# Redesigning a minibinder for an N-acetyltransferase domain

The target was an N-acetyltransferase domain-containing protein.

Target sequence: MNLTYEISPDEKIECLRDTCNELMTFQKSKAFITPELFDNMNFDTRLIPSVKKALHNYTVIVKDGEQIVGYVYSNISPKETYSNEFATFFDLSSVNRMNVGCLSQFYIKEEYRQYGVGSTLFKLSMEWLKQFEDVEDYFIFVSNGNAAALEFYKRKGFTFSHEILDGFISVLRNK

Starting minibinder, 65 residues: MKFKIKGLKGLSLALIREYVYYVFSYALSDEDIEELIEDYEETGDVEKLMEKAVELSEEKLRRRR

Predicted complex (target, then binder):
Amino acid sequence: MNLTYEISPDEKIECLRDTCNELMTFQKSKAFITPELFDNMNFDTRLIPSVKKALHNYTVIVKDGEQIVGYVYSNISPKETYSNEFATFFDLSSVNRMNVGCLSQFYIKEEYRQYGVGSTLFKLSMEWLKQFEDVEDYFIFVSNGNAAALEFYKRKGFTFSHEILDGFISVLRNK
Amino acid sequence: MKFKIKGLKGLSLALIREYVYYVFSYALSDEDIEELIEDYEETGDVEKLMEKAVELSEEKLRRRR
Repeated sequence: MNLTYEISPDEKIECLRDTCNELMTFQKSKAFITPELFDNMNFDTRLIPSVKKALHNYTVIVKDGEQIVGYVYSNISPKETYSNEFATFFDLSSVNRMNVGCLSQFYIKEEYRQYGVGSTLFKLSMEWLKQFEDVEDYFIFVSNGNAAALEFYKRKGFTFSHEILDGFISVLRNK
Repeated sequence: MKFKIKGLKGLSLALIREYVYYVFSYALSDEDIEELIEDYEETGDVEKLMEKAVELSEEKLRRRR
């Protein structure tokens, strides 16, 4: 096993297509609430548009040799992005800054979850988010049924904020 | 891009609207989405809604290049 971590520039994320689609399949397999809603979430509908819309992007890819075995995608976005009276990505009631940080996608192949990869990717993402002095609020999106991810983020100090789509997604925040 | 609509059939208007925001807010403005929802309210056709949303999203993302 030869684990390496690489930062991917925005224009070179195509290599994540299969891995991002695998994440969505994994999330669907765990979901109790409306799992079919994941059928339309993939590299083309979630990752590519997110990268094009966000103010700043940070993508770290973990490989075993040449094989991609996981990644994290984080971004900086204006606080009103994707939030209105019909849908709320970021609960704005306590956000005082113009921009927020988002740990948007985070996936590790099951075979690689016992080697500290998750903690390493999380640490790299938080270090990047903290470089933005004008950002204080960080949000994480957890699909329903993924108890392991929820416990992981709780141990890292994140707490429940709100739900999207009647519990399809739980949103966590650092404050 | 082809959207699967099976999980969308039978959802309330409120949940359809929230889902469209959740999926398409990366590409579409709130105004774009509300126009699509208004058309959906007239037709009741969720497949047509998703087709229009995808077409508009692809147009908007091309303009950002």

All structures and outcomes here were predicted by a computer model rather than measured, and real binding may differ.

## Step 1: Arg64Asp

Arg64Asp, near the end of the binder's third helix, left predicted affinity about the same. The arginine had only grazed the target's Lys52 and Lys53, and the aspartate just reached Lys52. A negative charge beside lysines can be attractive, but these contacts were probably too glancing to matter. The starting design remained the template, the best design so far and the basis for the next change.

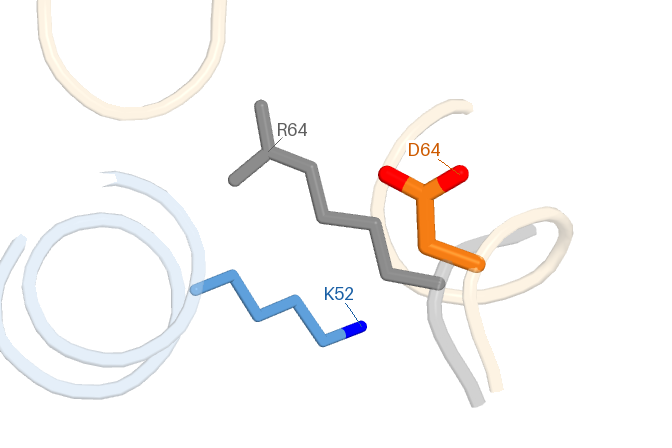
Arg64Asp beside the target's Lys52, with the old binder laid onto the new pose, the old side chain in gray, the new in orange and target residues in blue. In every panel, a dashed line is a polar contact in that particular model; the text counts only contacts that most of the models share.

## Step 2: Leu61Val

Leu61Val, also in the third helix, gave a better predicted binder and became the template. Both hydrophobic side chains rested against the target's Pro49. Elsewhere, the binder's Phe3 and Lys4 let go of the target's Asp39 and Asn40, while the binder's Met50 met Asn40. The shorter side chain may have let the binder settle differently, though its own contact did not explain the gain.

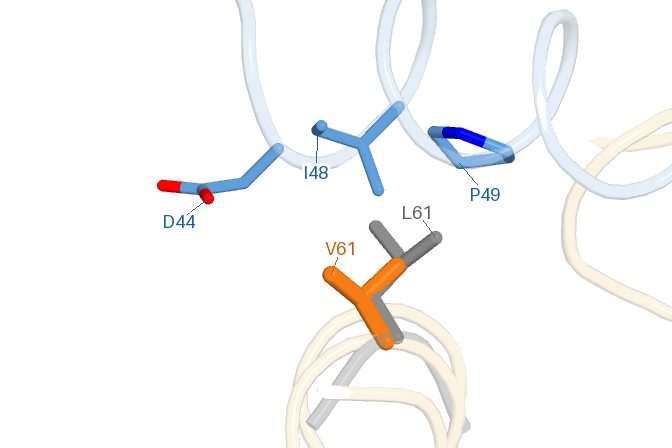
Leu61Val with the target's Asp44, Ile48 and Pro49, the old binder overlaid on the new pose.

## Step 3: Tyr22Phe

Predicted affinity increased with Tyr22Phe, in the first helix, and the change was kept. The tyrosine had sat among the target's Met41, Phe89, Leu165 and Ile169. Phenylalanine retained these neighbors and a backbone hydrogen bond to Arg46, and added packing against Arg46, Phe141 and Ile164. This largely hydrophobic pocket probably suited a ring with no polar hydroxyl to bury.

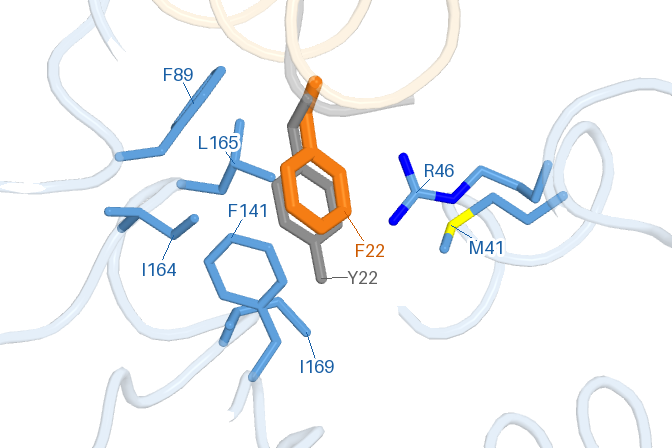
Tyr22Phe among the target's Met41, Arg46, Phe89, Phe141, Ile164, Leu165 and Ile169.

## Step 4: Tyr21Trp

Tyr21Trp, one position earlier, came out behind in the prediction and was dropped. The tyrosine had lain against the target's Asn84, Phe86 and Phe89, and tryptophan reached Tyr82 and Ala87 as well. However, the binder's Leu8 left the target's Leu37, and its Val61 lost a backbone hydrogen bond to the target's Lys52. Accommodating the larger ring may have compromised the fit elsewhere.

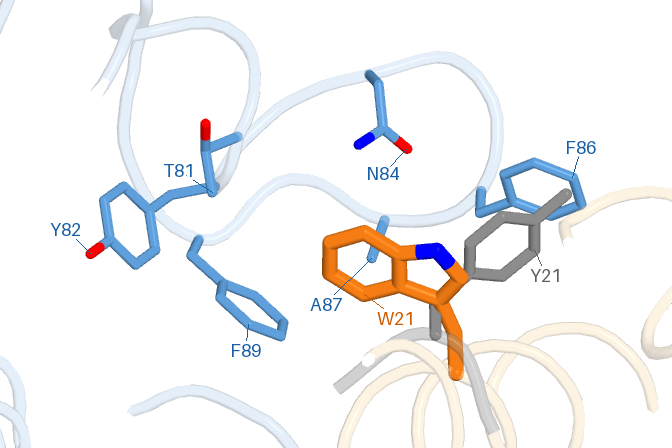
Tyr21Trp with the target's Tyr82, Asn84, Phe86, Ala87 and Phe89.

## Step 5: Phe22Ile and Val23Pro

Together, Phe22Ile and Val23Pro made predicted binding far weaker. In the template, Phe22 filled the hydrophobic pocket and Val23 touched the target's Met41, but the variant could not be placed reliably on the target. Isoleucine lacks the ring's reach, and proline tends to disrupt a helix, so either change could have been responsible.

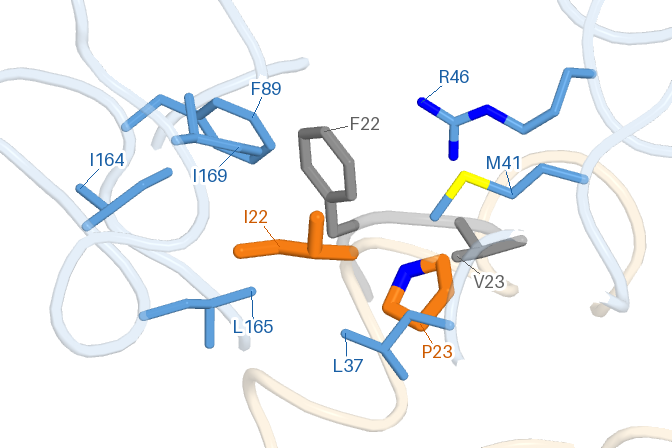
Phe22Ile and Val23Pro near the target's Met41, Arg46, Phe89 and Leu165.

## Step 6: Asp30Ile

Asp30Ile, in the second helix, produced a much poorer predicted binder. Aspartate had only brushed the target's Asn84, whereas isoleucine pressed against both Asn84 and Phe86. Meanwhile, packing was lost between the binder's Phe22 and the target's Arg46, and between the binder's Val61 and the target's Lys52. A greasy, branched side chain may have been a poor partner for the polar Asn84, despite the closer contact.

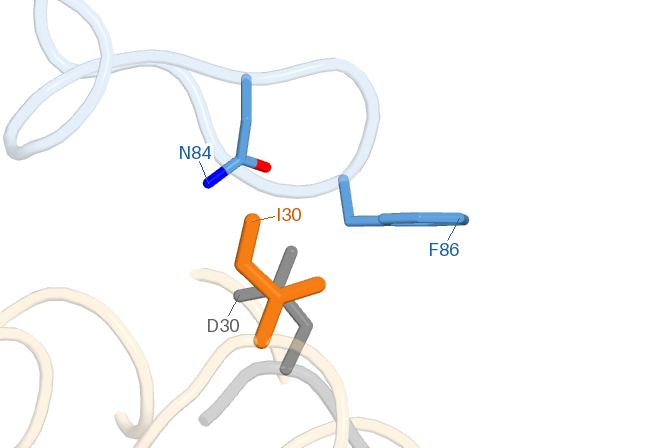
Asp30Ile beside the target's Asn84 and Phe86.

## Step 7: Gly7Trp and Asp30Glu

Predicted affinity decreased sharply when Gly7Trp was paired with Asp30Glu. Gly7, in the binder's opening loop, had skimmed the target's Glu36, much as Asp30 skimmed Asn84, and afterward no convincing complex emerged. Such faint contacts explained little. The loop may have needed glycine's flexibility, or glutamate may have been too long, but the effects could not be separated.

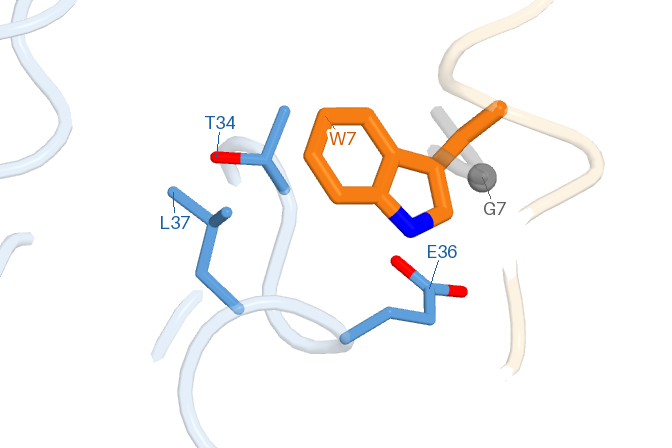
Gly7Trp near the target's Thr34, Glu36 and Leu37.

## Step 8: Asp30Asn

Asp30Asn came out level in the prediction, so the template kept its aspartate. Asparagine made the same light contact with the target's Asn84. Since the two side chains are similar in shape, the negative charge seemed dispensable. Considered alongside isoleucine, this suggested that being short and polar mattered more at this position.

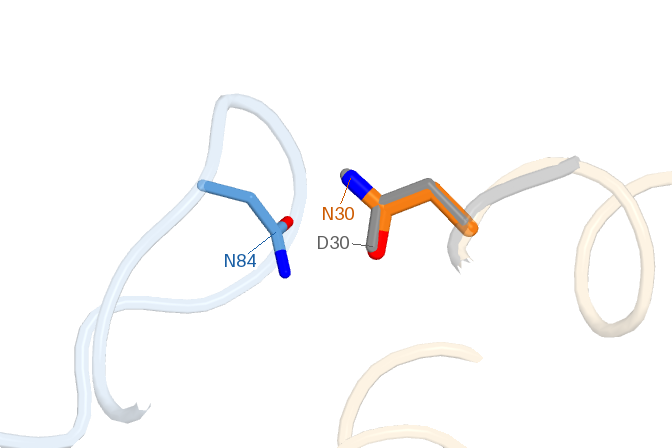
Asp30Asn next to the target's Asn84.

## Step 9: Leu15Tyr

With Leu15Tyr, early in the first helix, predicted binding was weaker. Leucine had leaned on the target's Leu165 and Asp166. Tyrosine kept both, reached Leu37 and formed a hydrogen bond to the backbone of Leu165, while the binder's Ile5 parted from the target's Pro35. The contacts offered no clear reason for the decline, and leucine stayed.

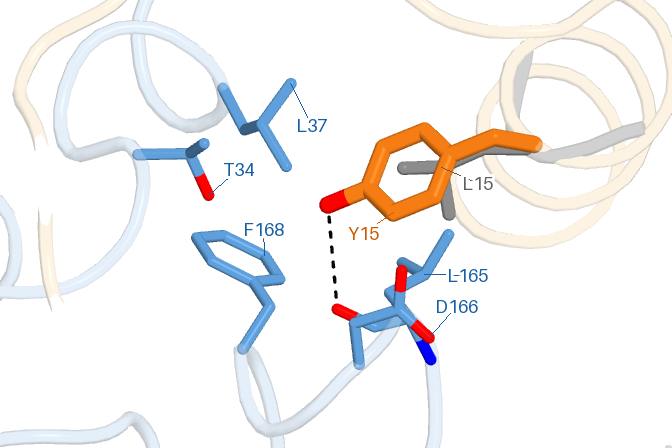
Leu15Tyr with the target's Thr34, Leu37, Leu165, Asp166 and Phe168.

## Step 10: Glu18Asp and Tyr19Arg

The first-helix pair Glu18Asp and Tyr19Arg came out far behind in the prediction. Glu18 had hydrogen-bonded to the backbone of the target's Leu165, and Tyr19 to the target's Asn40 and the backbone of Leu37. The variant had no dependable bound position. Aspartate may have been too short for its bond, and arginine replaced a ring beside Leu37 with a flexible, charged chain, but neither was tried alone.

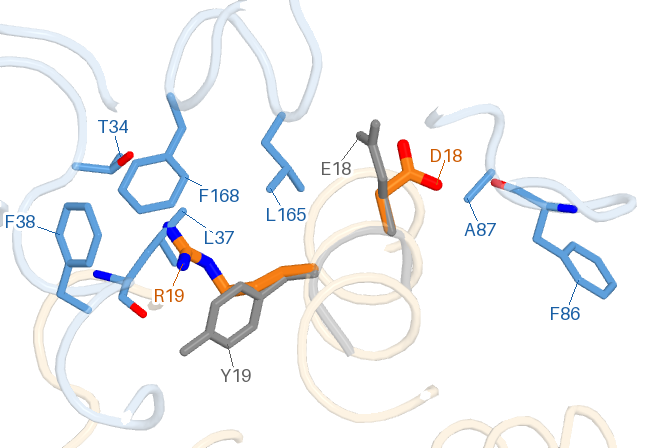
Glu18Asp and Tyr19Arg, laid onto the earlier design's pose, near the target's Leu37, Phe86, Ala87 and Leu165.

## Step 11: Tyr26Ile

Tyr26Ile, late in the first helix, brought a large decrease in predicted affinity. The tyrosine had spanned the target's Pro49, Ser50, Lys53 and Tyr82, and with isoleucine the model could no longer seat the binder with confidence. A short side chain that branches near the backbone probably could not bridge that surface.

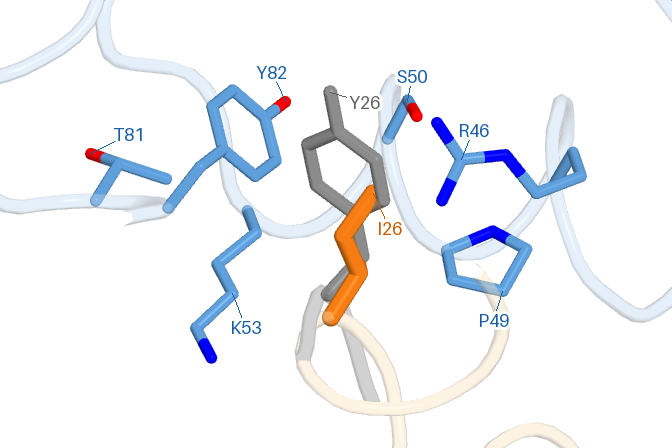
Tyr26Ile among the target's Pro49, Ser50, Lys53 and Tyr82.

## Step 12: Leu15Ile and Tyr21Lys

The variant carrying Leu15Ile and Tyr21Lys was a far poorer predicted binder. Leu15 had touched the target's Leu165 and Asp166, and Tyr21 its Asn84, Phe86 and Phe89, but the new arrangement was too uncertain to read. Lysine would bring a charge to an aromatic patch, and isoleucine favors helices less than leucine does. Either or both may have contributed.

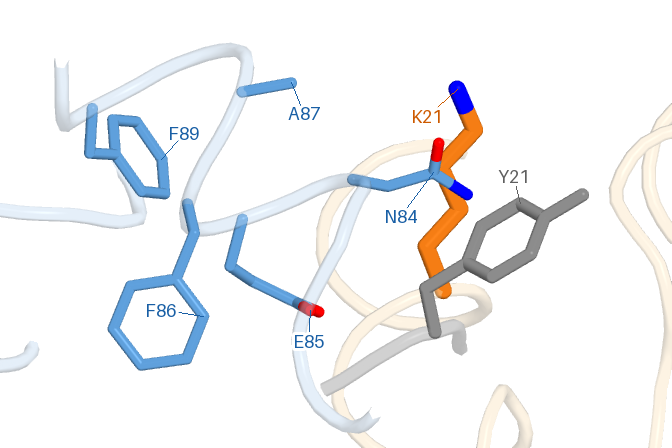
Tyr21Lys with the target's Asn84, Glu85, Phe86, Ala87 and Phe89.

## Step 13: Tyr26Leu

Tyr26Leu weakened predicted binding, and the template again stayed as it was. Leucine held on to the target's Pro49, Ser50 and Tyr82 but missed Lys53, and the binder's Tyr21 slipped off the target's Phe89. Leucine did less harm than isoleucine, perhaps because it suits a helix better, yet it apparently could not replace the broad tyrosine ring.

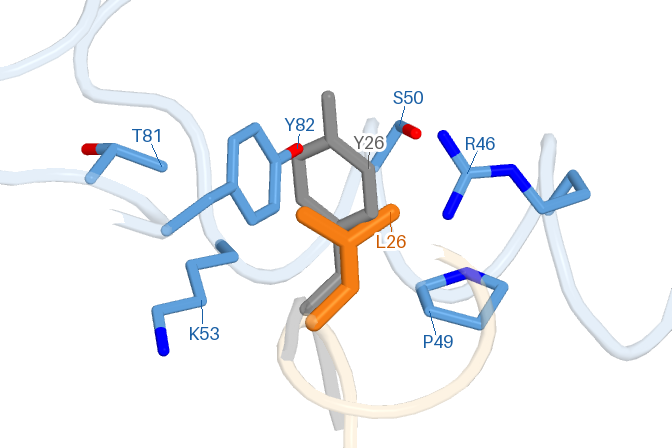
Tyr26Leu among the target's Pro49, Ser50, Lys53 and Tyr82.

## Step 14: Tyr21His and Ser25Val

Tyr21His and Ser25Val, both in the first helix, came out ahead in the prediction and entered the template together. Histidine stayed against the target's Asn84 and Phe86, gave up Phe89 and gained a hydrogen bond to Asn84. Valine traded serine's backbone hydrogen bond to the target's Lys53 for packing against Thr81 and Phe89.

New hydrogen bonds also linked the binder's Val23, Asp30 and Arg64 to the target's Arg46, Asn84 and Pro49, respectively, although Phe22 lost some packing. The pair may have divided the work, with histidine serving the polar Asn84 and valine covering Phe89, but neither could be credited alone.

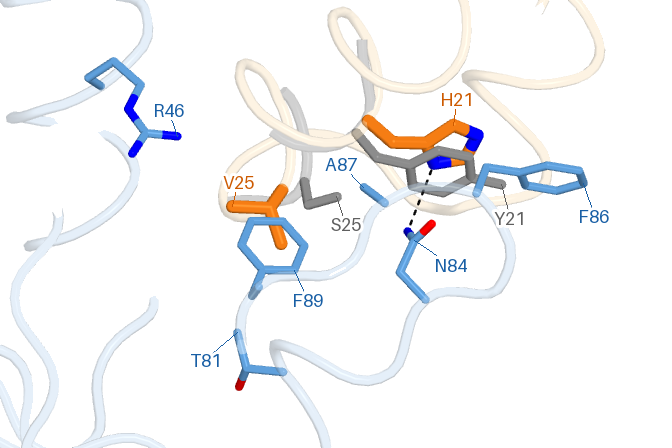
Tyr21His and Ser25Val with the target's Thr81, Asn84, Phe86 and Phe89.

## Step 15: Met1Gln and Val25Pro

Predicted affinity decreased with Met1Gln and Val25Pro, and neither was kept. At the binder's N-terminus, neither methionine nor glutamine engaged the target consistently. Proline lost valine's hold on the target's Thr81 and Phe89, only grazing Thr81 and Arg46. That made proline the likelier cause, though this step alone could not establish it.

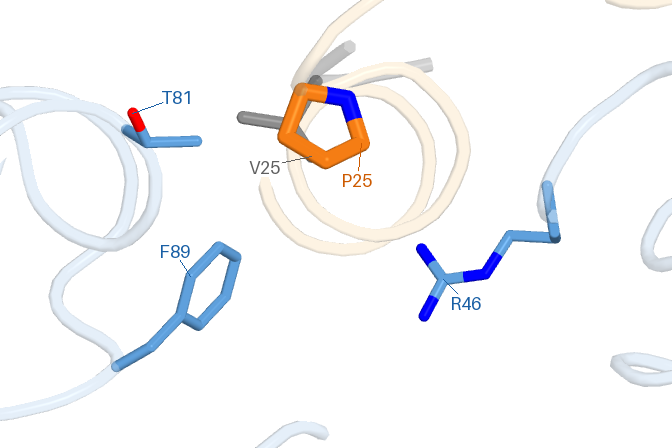
Val25Pro near the target's Arg46, Thr81 and Phe89.

## Step 16: Val25Pro

On its own, Val25Pro also gave a poorer predicted binder, so the change at position 1 was not needed for a decline. Proline again fell short of the target's Phe89, and the binder's Val23 and Arg64 lost their hydrogen bonds to the target's Arg46 and Pro49. Lacking a backbone amide hydrogen, proline may have distorted the end of the helix as well as removing valine's packing.

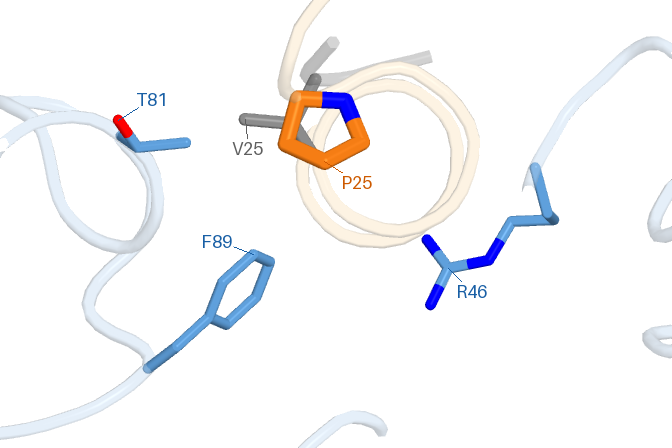
Val25Pro alone, with the target's Arg46, Thr81 and Phe89.

## Step 17: Tyr26Ile

Tyr26Ile, now made on the template containing His21 and Val25, left predicted binding far weaker. Here the tyrosine had contacted the target's Pro49, Ser50, Lys53, Thr81 and Tyr82, with a hydrogen bond to Tyr82. Isoleucine once more yielded no trustworthy complex, suggesting that the nearby changes had not eased the dependence on this tyrosine.

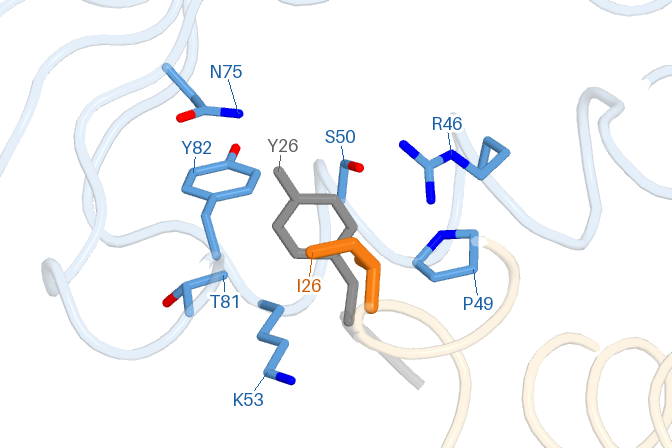
Tyr26Ile with the target's Pro49, Ser50, Lys53, Asn75, Thr81 and Tyr82.

## Step 18: Arg17Tyr

Arg17Tyr, in the first helix, came out far behind in the prediction. Tyrosine kept arginine's contact with the target's Phe86 and added a hydrogen bond to Asn84, but the binder shifted. Its Glu18 lost the target's Leu165, and its Tyr19 swapped a hydrogen bond to the backbone of Leu37 for one to that of Leu165. The local gain apparently came at the expense of a more favorable overall placement.

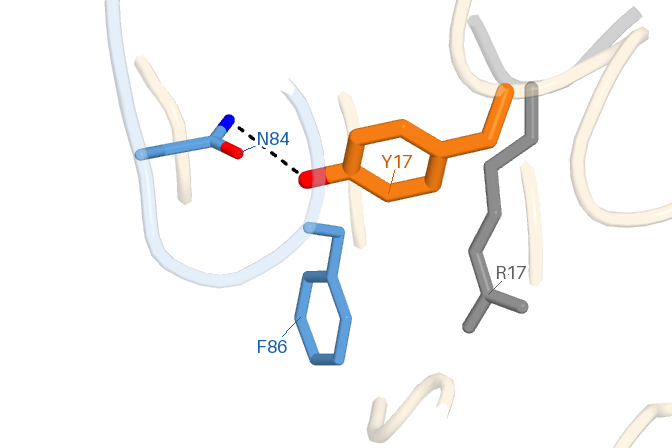
Arg17Tyr beside the target's Asn84 and Phe86.

## The final design

The best design was the template from step 14, carrying Tyr21His, Tyr22Phe, Ser25Val and Leu61Val. It was a far better predicted binder than the starting design, and its interface was modelled with confidence.

Final sequence: MKFKIKGLKGLSLALIREYVHFVFVYALSDEDIEELIEDYEETGDVEKLMEKAVELSEEKVRRRR

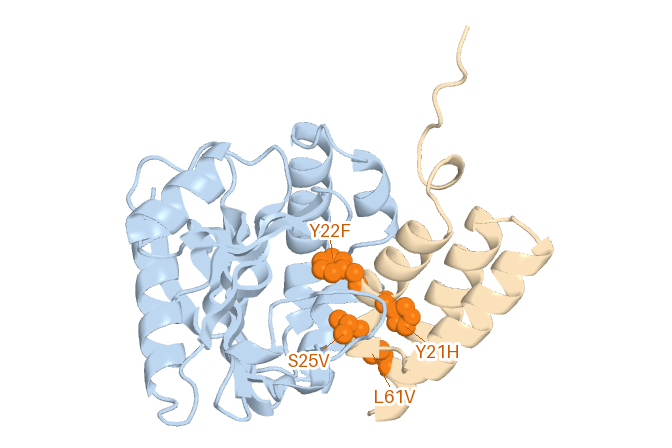
The whole final complex, with the target in pale blue, the binder in pale orange and the side chains that differ from the start as orange spheres.

## What this target wants from a binder

The predictions favored an interface carried by the binder's first helix. At position 22 they preferred phenylalanine to tyrosine, in the hydrophobic pocket formed by the target's Met41, Phe89, Ile164 and Leu165. At position 26 they preferred tyrosine to leucine and especially isoleucine, bridging the target's Pro49 and Tyr82. Histidine at 21 and valine at 25 were favored as a pair, offering a polar ring to the target's Asn84 and a small hydrophobic group to its Thr81 and Phe89.

Around this core, the best design retained Leu15 and Arg17, along with Glu18 and Tyr19, whose hydrogen bonds reached the target's backbone. Beyond the first helix, the predictions favored a short polar residue at 30 and valine over leucine at 61, and tolerated either charge at 64.

They disfavored proline at 25, isoleucine at 30, tyrosine at 15 or 17, and tryptophan at 21. Apart from proline, each of these added local contacts while lowering predicted affinity, so the safer course appeared to be choosing side chains that fit without disturbing how the rest of the binder sat.